Interviewer: The site on this DUF1508 domain-containing protein from Bacteroidota mixes greasy side chains with polar and charged ones, mostly on strands. How does a binder cover one kind while satisfying the other?

Target sequence: MILEFTDDEITPIHTKNMKREPTFEIARSRDKKYYWNLKASFGQVLLTSGIYSSKDNCIEGIVLSKESIKNSNFLPQQTTNGEYYIVQISIDCQFLSRSEFYSTKESMEIGLIAIKKCIPIADIFEIL

Starting 64-residue minibinder: MAKKLKRAILLKDDKSSVDANQIPDGIVIVNFKDGSFVVFNIKDVDENKFTTEFEGNTLEIELQ

Designer: All structures and outcomes here come from computer models, with nothing measured. Each mutant is compared with the parent sequence, the best design so far. Replacements are always in the binder.

Interviewer: What comes of I to P at position 27, N to S at 31 and V to I at 39?

Designer: Predicted binding is greatly reduced. In the parent, strand residues I27 and V39 rest on target F95, while N31 hydrogen-bonds to target Y85 and R98. The mutant has no reliable placement. Proline may disrupt its strand, but the replacements are not separated.

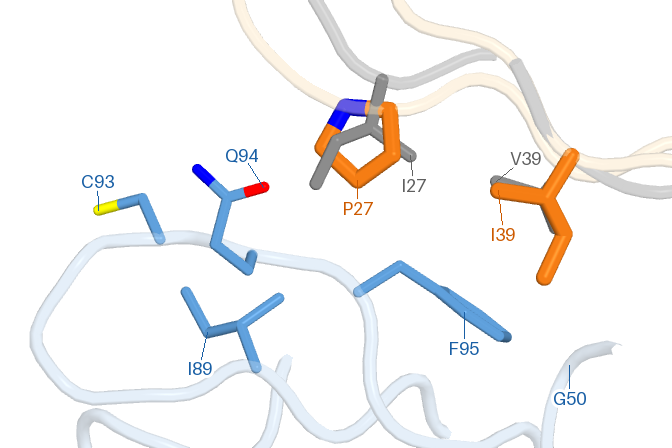
I to P at position 27 and V to I at 39, overlaid on the parent pose near target F95, with old side chains gray, new ones orange and target residues blue. Throughout, dashed lines are the polar contacts of just the one model drawn; the description keeps to bonds found in a majority of the models.

Interviewer: And D to V at position 19 with F to L at 37?

Designer: That is a far poorer predicted binder, with no dependable pose. Loop residue D19 normally hydrogen-bonds to the backbone of target T80, which valine's side chain cannot do. Strand residue F37 spans target T48, F95 and R98, and leucine may cover less.

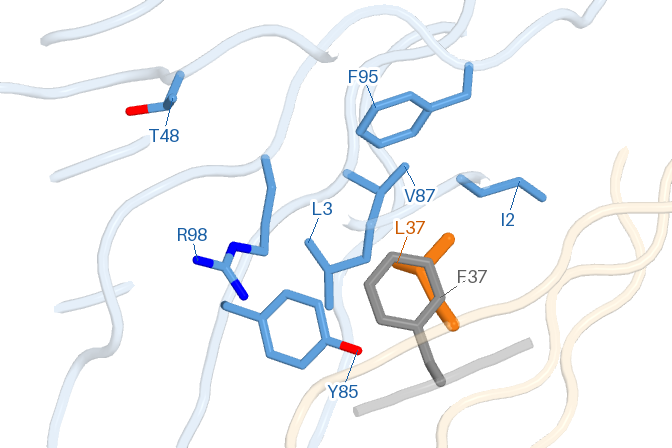
F to L at position 37, with target T48, F95 and R98.

Interviewer: What about N to L at position 31 alone?

Designer: It is expected to hurt badly, leaving the pose uncertain. The parent's N31 lies against target F101 while bonding to target Y85 and R98. Leucine is similar in size but lacks the amide, so those hydrogen bonds probably matter.

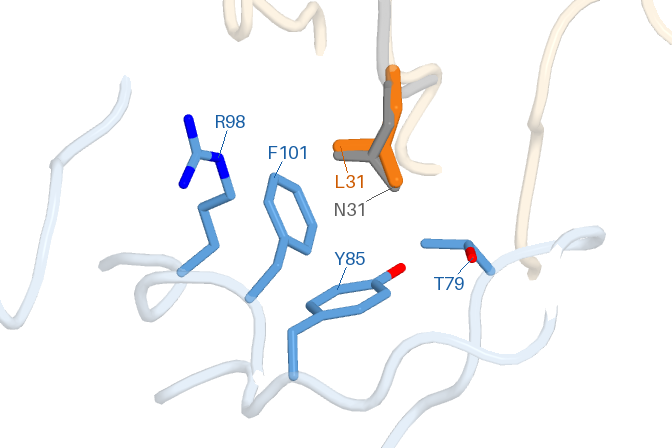
N to L at position 31, with target Y85, R98 and F101.

Interviewer: Suppose we take D to N at position 19, N to Y at 31 and E to K at 55?

Designer: Predicted binding falls sharply, and no trustworthy pose emerges. Tyrosine may be too bulky for N31's place, position 19 loses its charge, and lysine reverses the charge that pairs loop residue E55 with target R30.

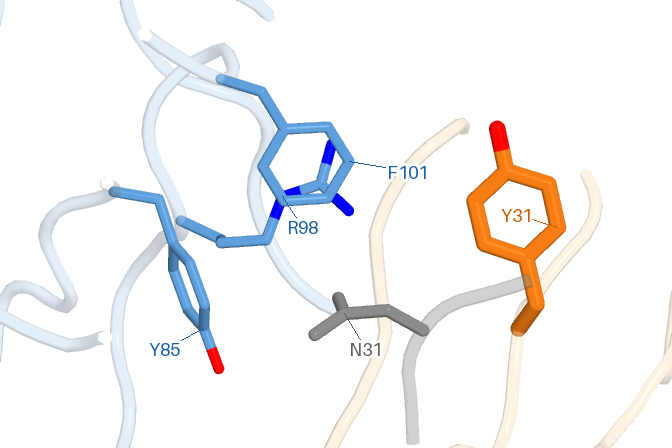
N to Y at position 31, overlaid on the parent pose beside target Y85, R98 and F101.

Interviewer: How about N to H at position 21, S to E at 36 and F to H at 37?

Designer: This is a much poorer predicted binder, without a settled pose. In the parent's strands, N21 hydrogen-bonds to target Y85 and S36 only grazes target R98. Histidine keeps a ring at 37, though perhaps too polar a ring.

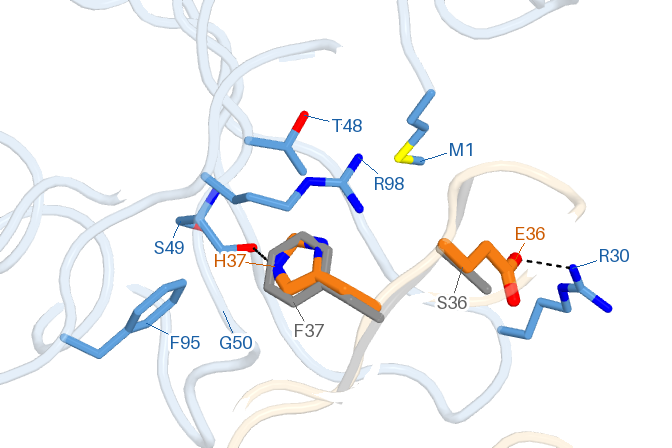
F to H at position 37 and S to E at 36, with target T48, F95 and R98.

Interviewer: What does P to L at position 24 do?

Designer: Predicted binding is improved, and this becomes the parent sequence. The loop proline just brushes target L75, whereas leucine reaches target L75, I89 and C93, probably burying more greasy surface. Binder F37 also gains target S49, while binder D25 leaves target C93.

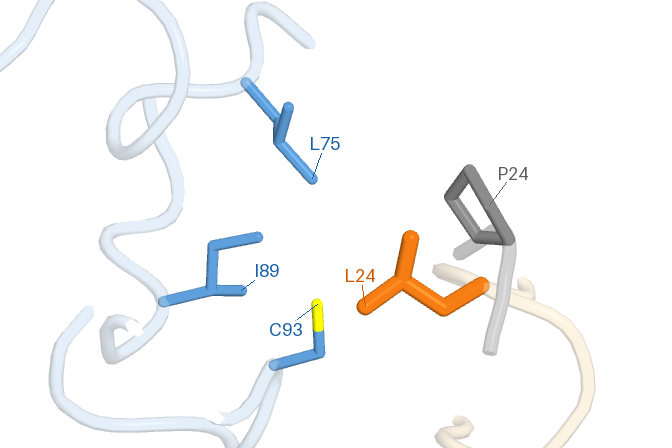
P to L at position 24, with target L75, I89 and C93.

Interviewer: Then L to V at position 24, I to V at 29 and E to K at 55?

Designer: Together they are expected to hurt. V24 keeps leucine's partners, but strand residue V29 loses target R98 and retains only target F95. The pose shifts, K55 forms a salt bridge with target E9, and binder D34 comes near that same negative charge.

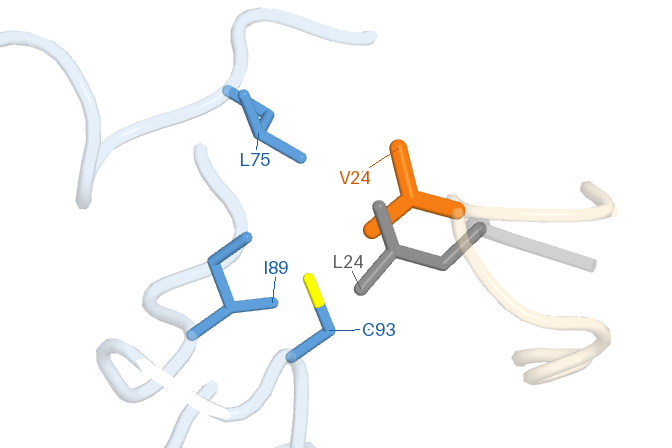
L to V at position 24 near target L75, I89 and C93, with the parent overlaid on the new pose.

Interviewer: And I to S at position 23 with G to S at 35?

Designer: That makes a poorer predicted binder. Strand residue I23 sits against target V87, while serine only skims target L75. S35 keeps its backbone bond to target R98, so lost hydrophobic contact at 23 is the likelier cause.

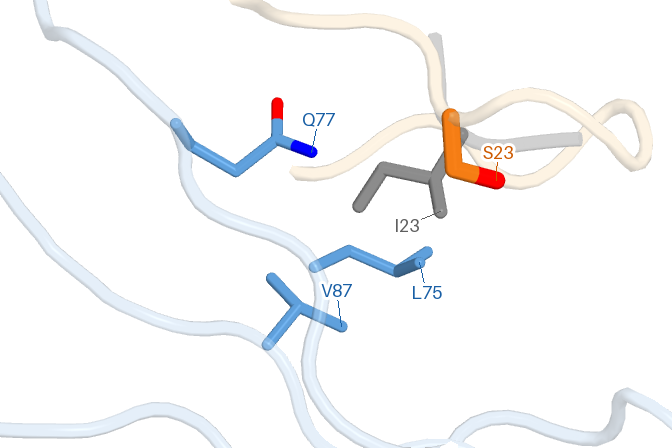
I to S at position 23, with target L75, Q77 and V87.

Interviewer: What about I to V at position 23 with F to I at 37?

Designer: Predicted binding drops steeply, with no credible pose. Both stay hydrophobic but shrink, so greasiness alone seems insufficient. Valine may fall short of target V87, and isoleucine lacks the flat face F37 offers target F95 and R98.

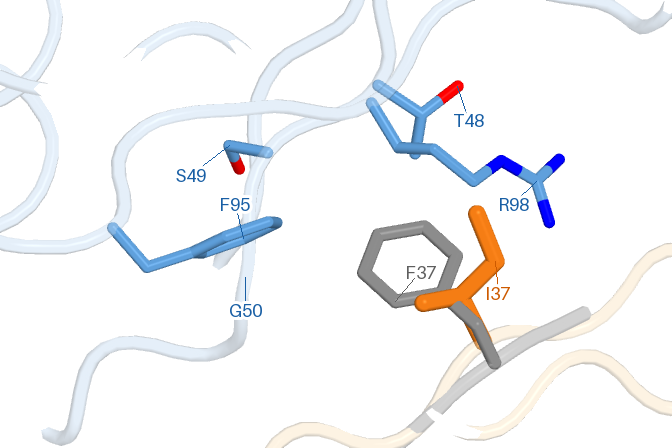
F to I at position 37, overlaid on the parent pose near target T48, F95 and R98.

Interviewer: What happens with L to A at position 24?

Designer: Predicted binding is reduced. Alanine loses leucine's hold on target L75, I89 and C93, which supports the idea that this position needs reach.

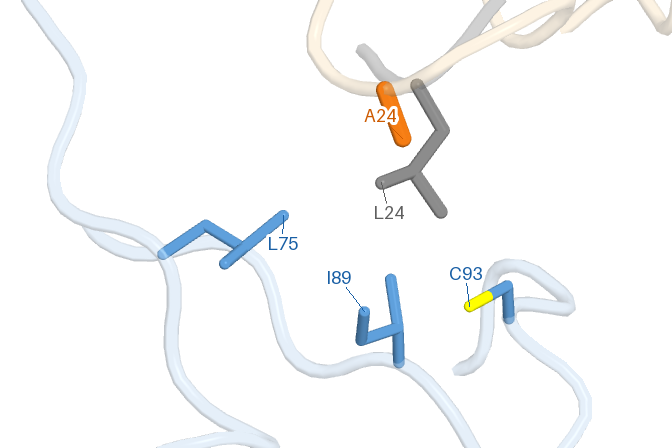
L to A at position 24, with target L75, I89 and C93.

Interviewer: Consider N to Q at position 21, D to P at 25 and I to L at 29.

Designer: Predicted binding is essentially unchanged, so the parent stays. Q21 trades target Y85 for a bond to the backbone of target Q78. L29 keeps target F95 and R98, and position 25 has no lasting contact either way.

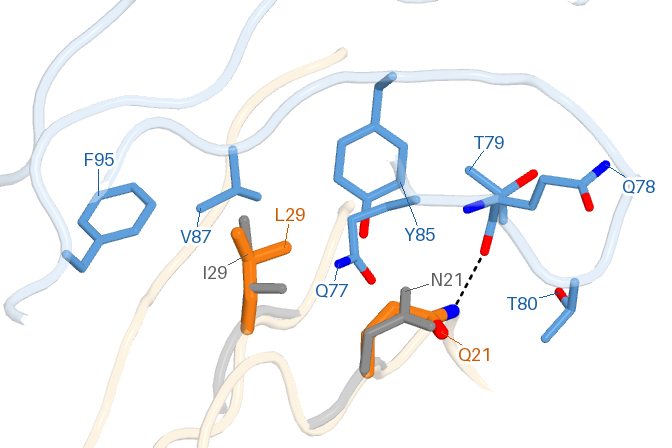
I to L at position 29 and N to Q at 21, with target Q78, Y85 and F95.

Interviewer: And I to V at position 27 with E to D at 55?

Designer: The pair is expected to hurt. D55 makes a salt bridge with target R30, which the current parent's E55 hardly meets, but V27 loses target F95. That loss may outweigh the charge pairing.

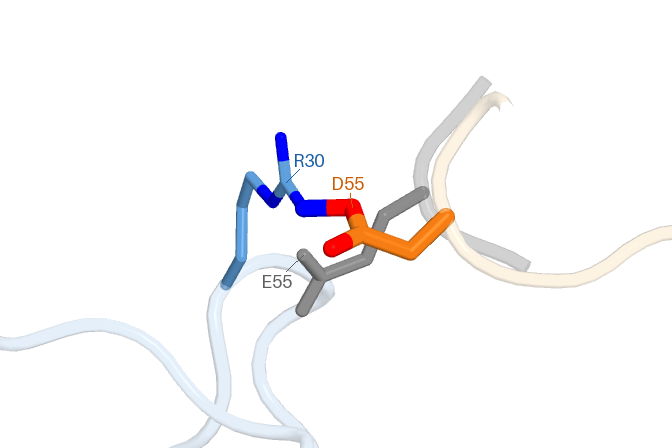
E to D at position 55, with target R30.

Interviewer: How does E to Y at position 55 fare?

Designer: It is about as good a predicted binder as the parent, which stays. Tyrosine lies against target R30 without evident benefit, suggesting a tolerant position.

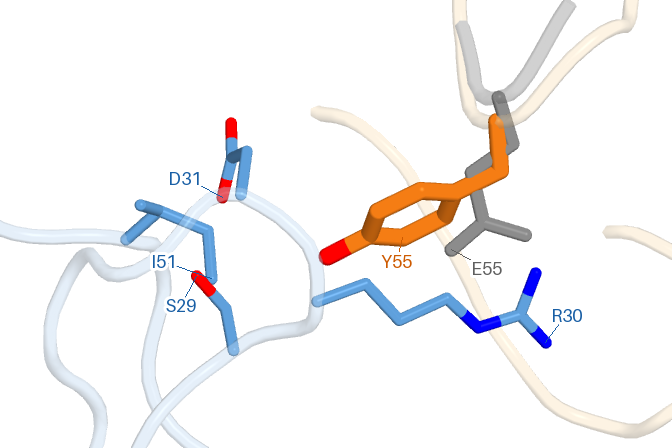
E to Y at position 55, with target R30 and D31.

Interviewer: What of L to F at position 10, I to K at 27 and F to E at 37?

Designer: Predicted binding is greatly reduced, and the pose is unresolved. Strand residue L10 has no regular target contact. The other replacements put charges where the parent covers target F95, and burying charge is generally costly.

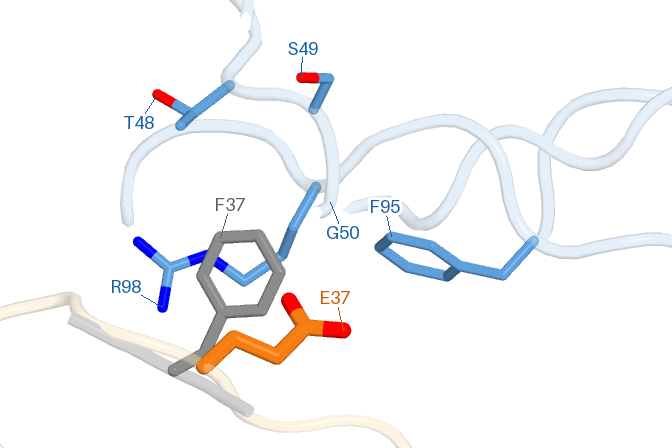
F to E at position 37, overlaid on the parent pose near target T48, F95 and R98.

Interviewer: Now N to Q at position 21 with T to V at 52?

Designer: This is a better predicted binder and becomes the parent sequence. The longer Q21 keeps the bond to target Y85 and also leans against it, while binder D19 adds a bond to target T80. Position 52 stays off the interface, though valine may suit its strand. The credit cannot be divided.

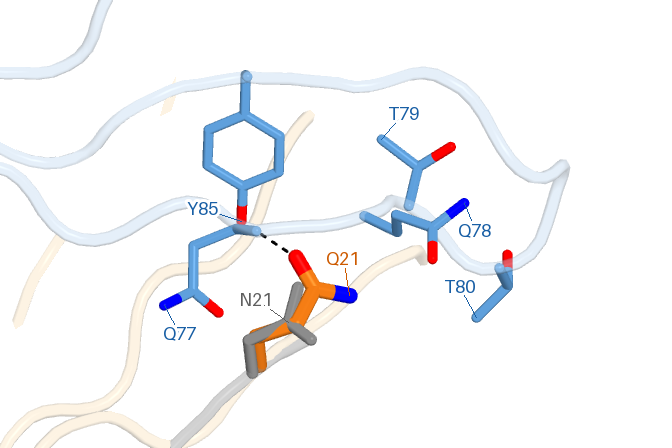
N to Q at position 21, with target T80 and Y85.

Interviewer: And Q to L at position 21 with L to I at 24?

Designer: Those are expected to hurt severely, and no convincing pose remains. Leucine cannot hydrogen-bond to target Y85, and isoleucine, branching nearer the backbone, may fit differently against target L75, I89 and C93.

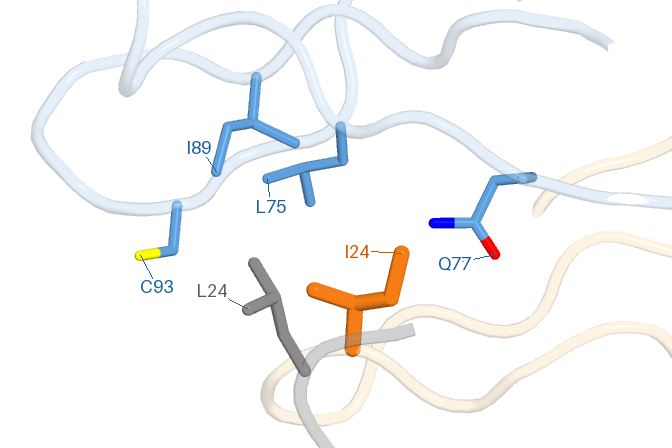
L to I at position 24, with target L75, I89 and C93.

Interviewer: What about Q to Y at position 21 alone?

Designer: It gives a far poorer predicted binder. Tyrosine abandons target Y85 for target T79 and the backbone of target T80. Those new contacts apparently cannot replace glutamine's.

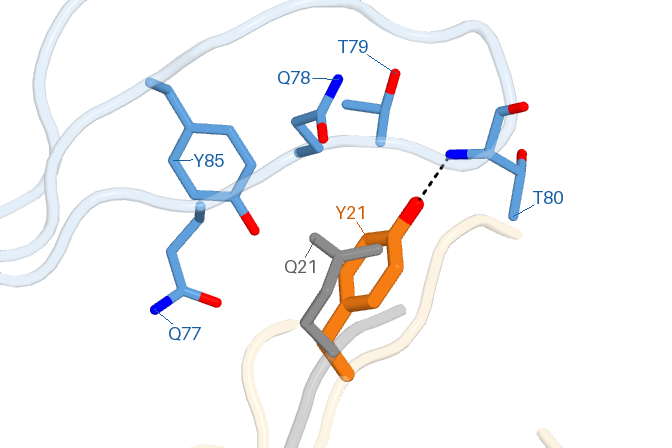
Q to Y at position 21, with target T79, T80 and Y85.

Interviewer: Take S to T at position 16, I to M at 27 and F to L at 32.

Designer: Predicted binding is improved, and all three carry into the parent sequence. Only M27 touches the target, still at F95, where its flexibility may help. Binder E55 gains hydrogen bonds with target R30. The contacts do not reveal which replacement is responsible.

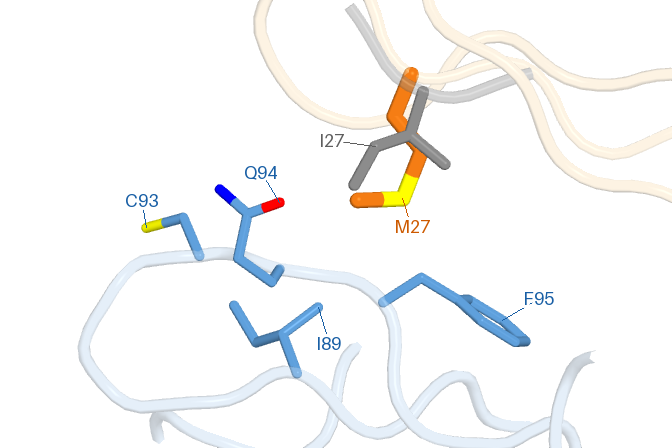
I to M at position 27, with target I89, C93 and F95.

Interviewer: And D to N at position 19, L to P at 24 and E to N at 55?

Designer: Predicted binding is much reduced. The pose shifts, N19 loses both bonds to target T80, and P24 keeps only target L75. N55 still bonds to target R30, so the other losses look more important.

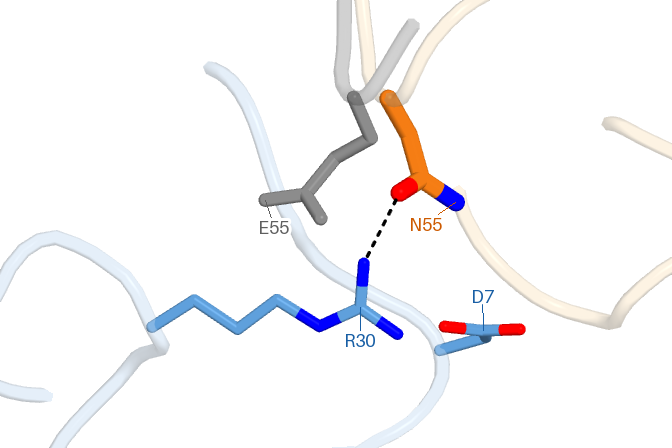
E to N at position 55 near target R30, with the parent overlaid on the new pose.

Interviewer: Which design comes out best?

Designer: The one carrying T16, Q21, L24, M27, L32 and V52, a far better predicted binder than the start, with a confidently modelled interface.

Final sequence: MAKKLKRAILLKDDKTSVDAQQILDGMVIVNLKDGSFVVFNIKDVDENKFTVEFEGNTLEIELQ

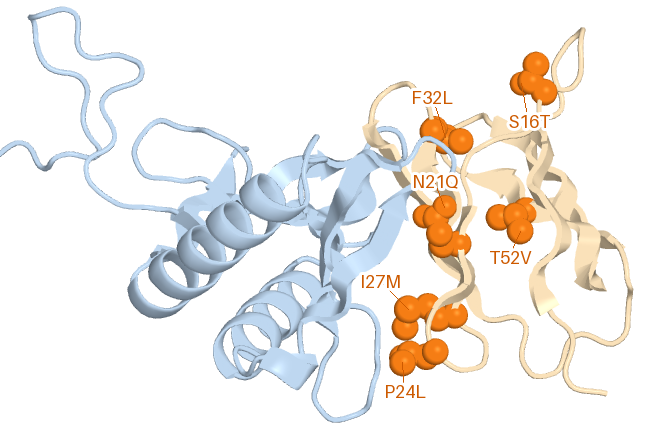
The final complex, with the target pale blue, the binder pale orange and changed side chains as orange spheres.

Interviewer: So what does this target want?

Designer: The predictions favor well-fitted hydrophobic side chains beside specific polar ones. Leucine at binder position 24 covers target L75, I89 and C93, and I23 covers target V87. Binder M27, F37 and V39 gather around target F95, with I29 against target Y85 and R98. Amides suit positions 21 and 31, bonding to target Y85 and, from 31, target R98. Binder D19 holds target T80, and G35's backbone bonds to target R98, while position 55 appears more forgiving.

The clearest things to avoid are a short side chain at 24, leucine at 31 and tyrosine at 21. On evidence from combined replacements only, the predictions also disfavor shrinking 23 or 27, placing charge against target F95, and giving up D19 or F37.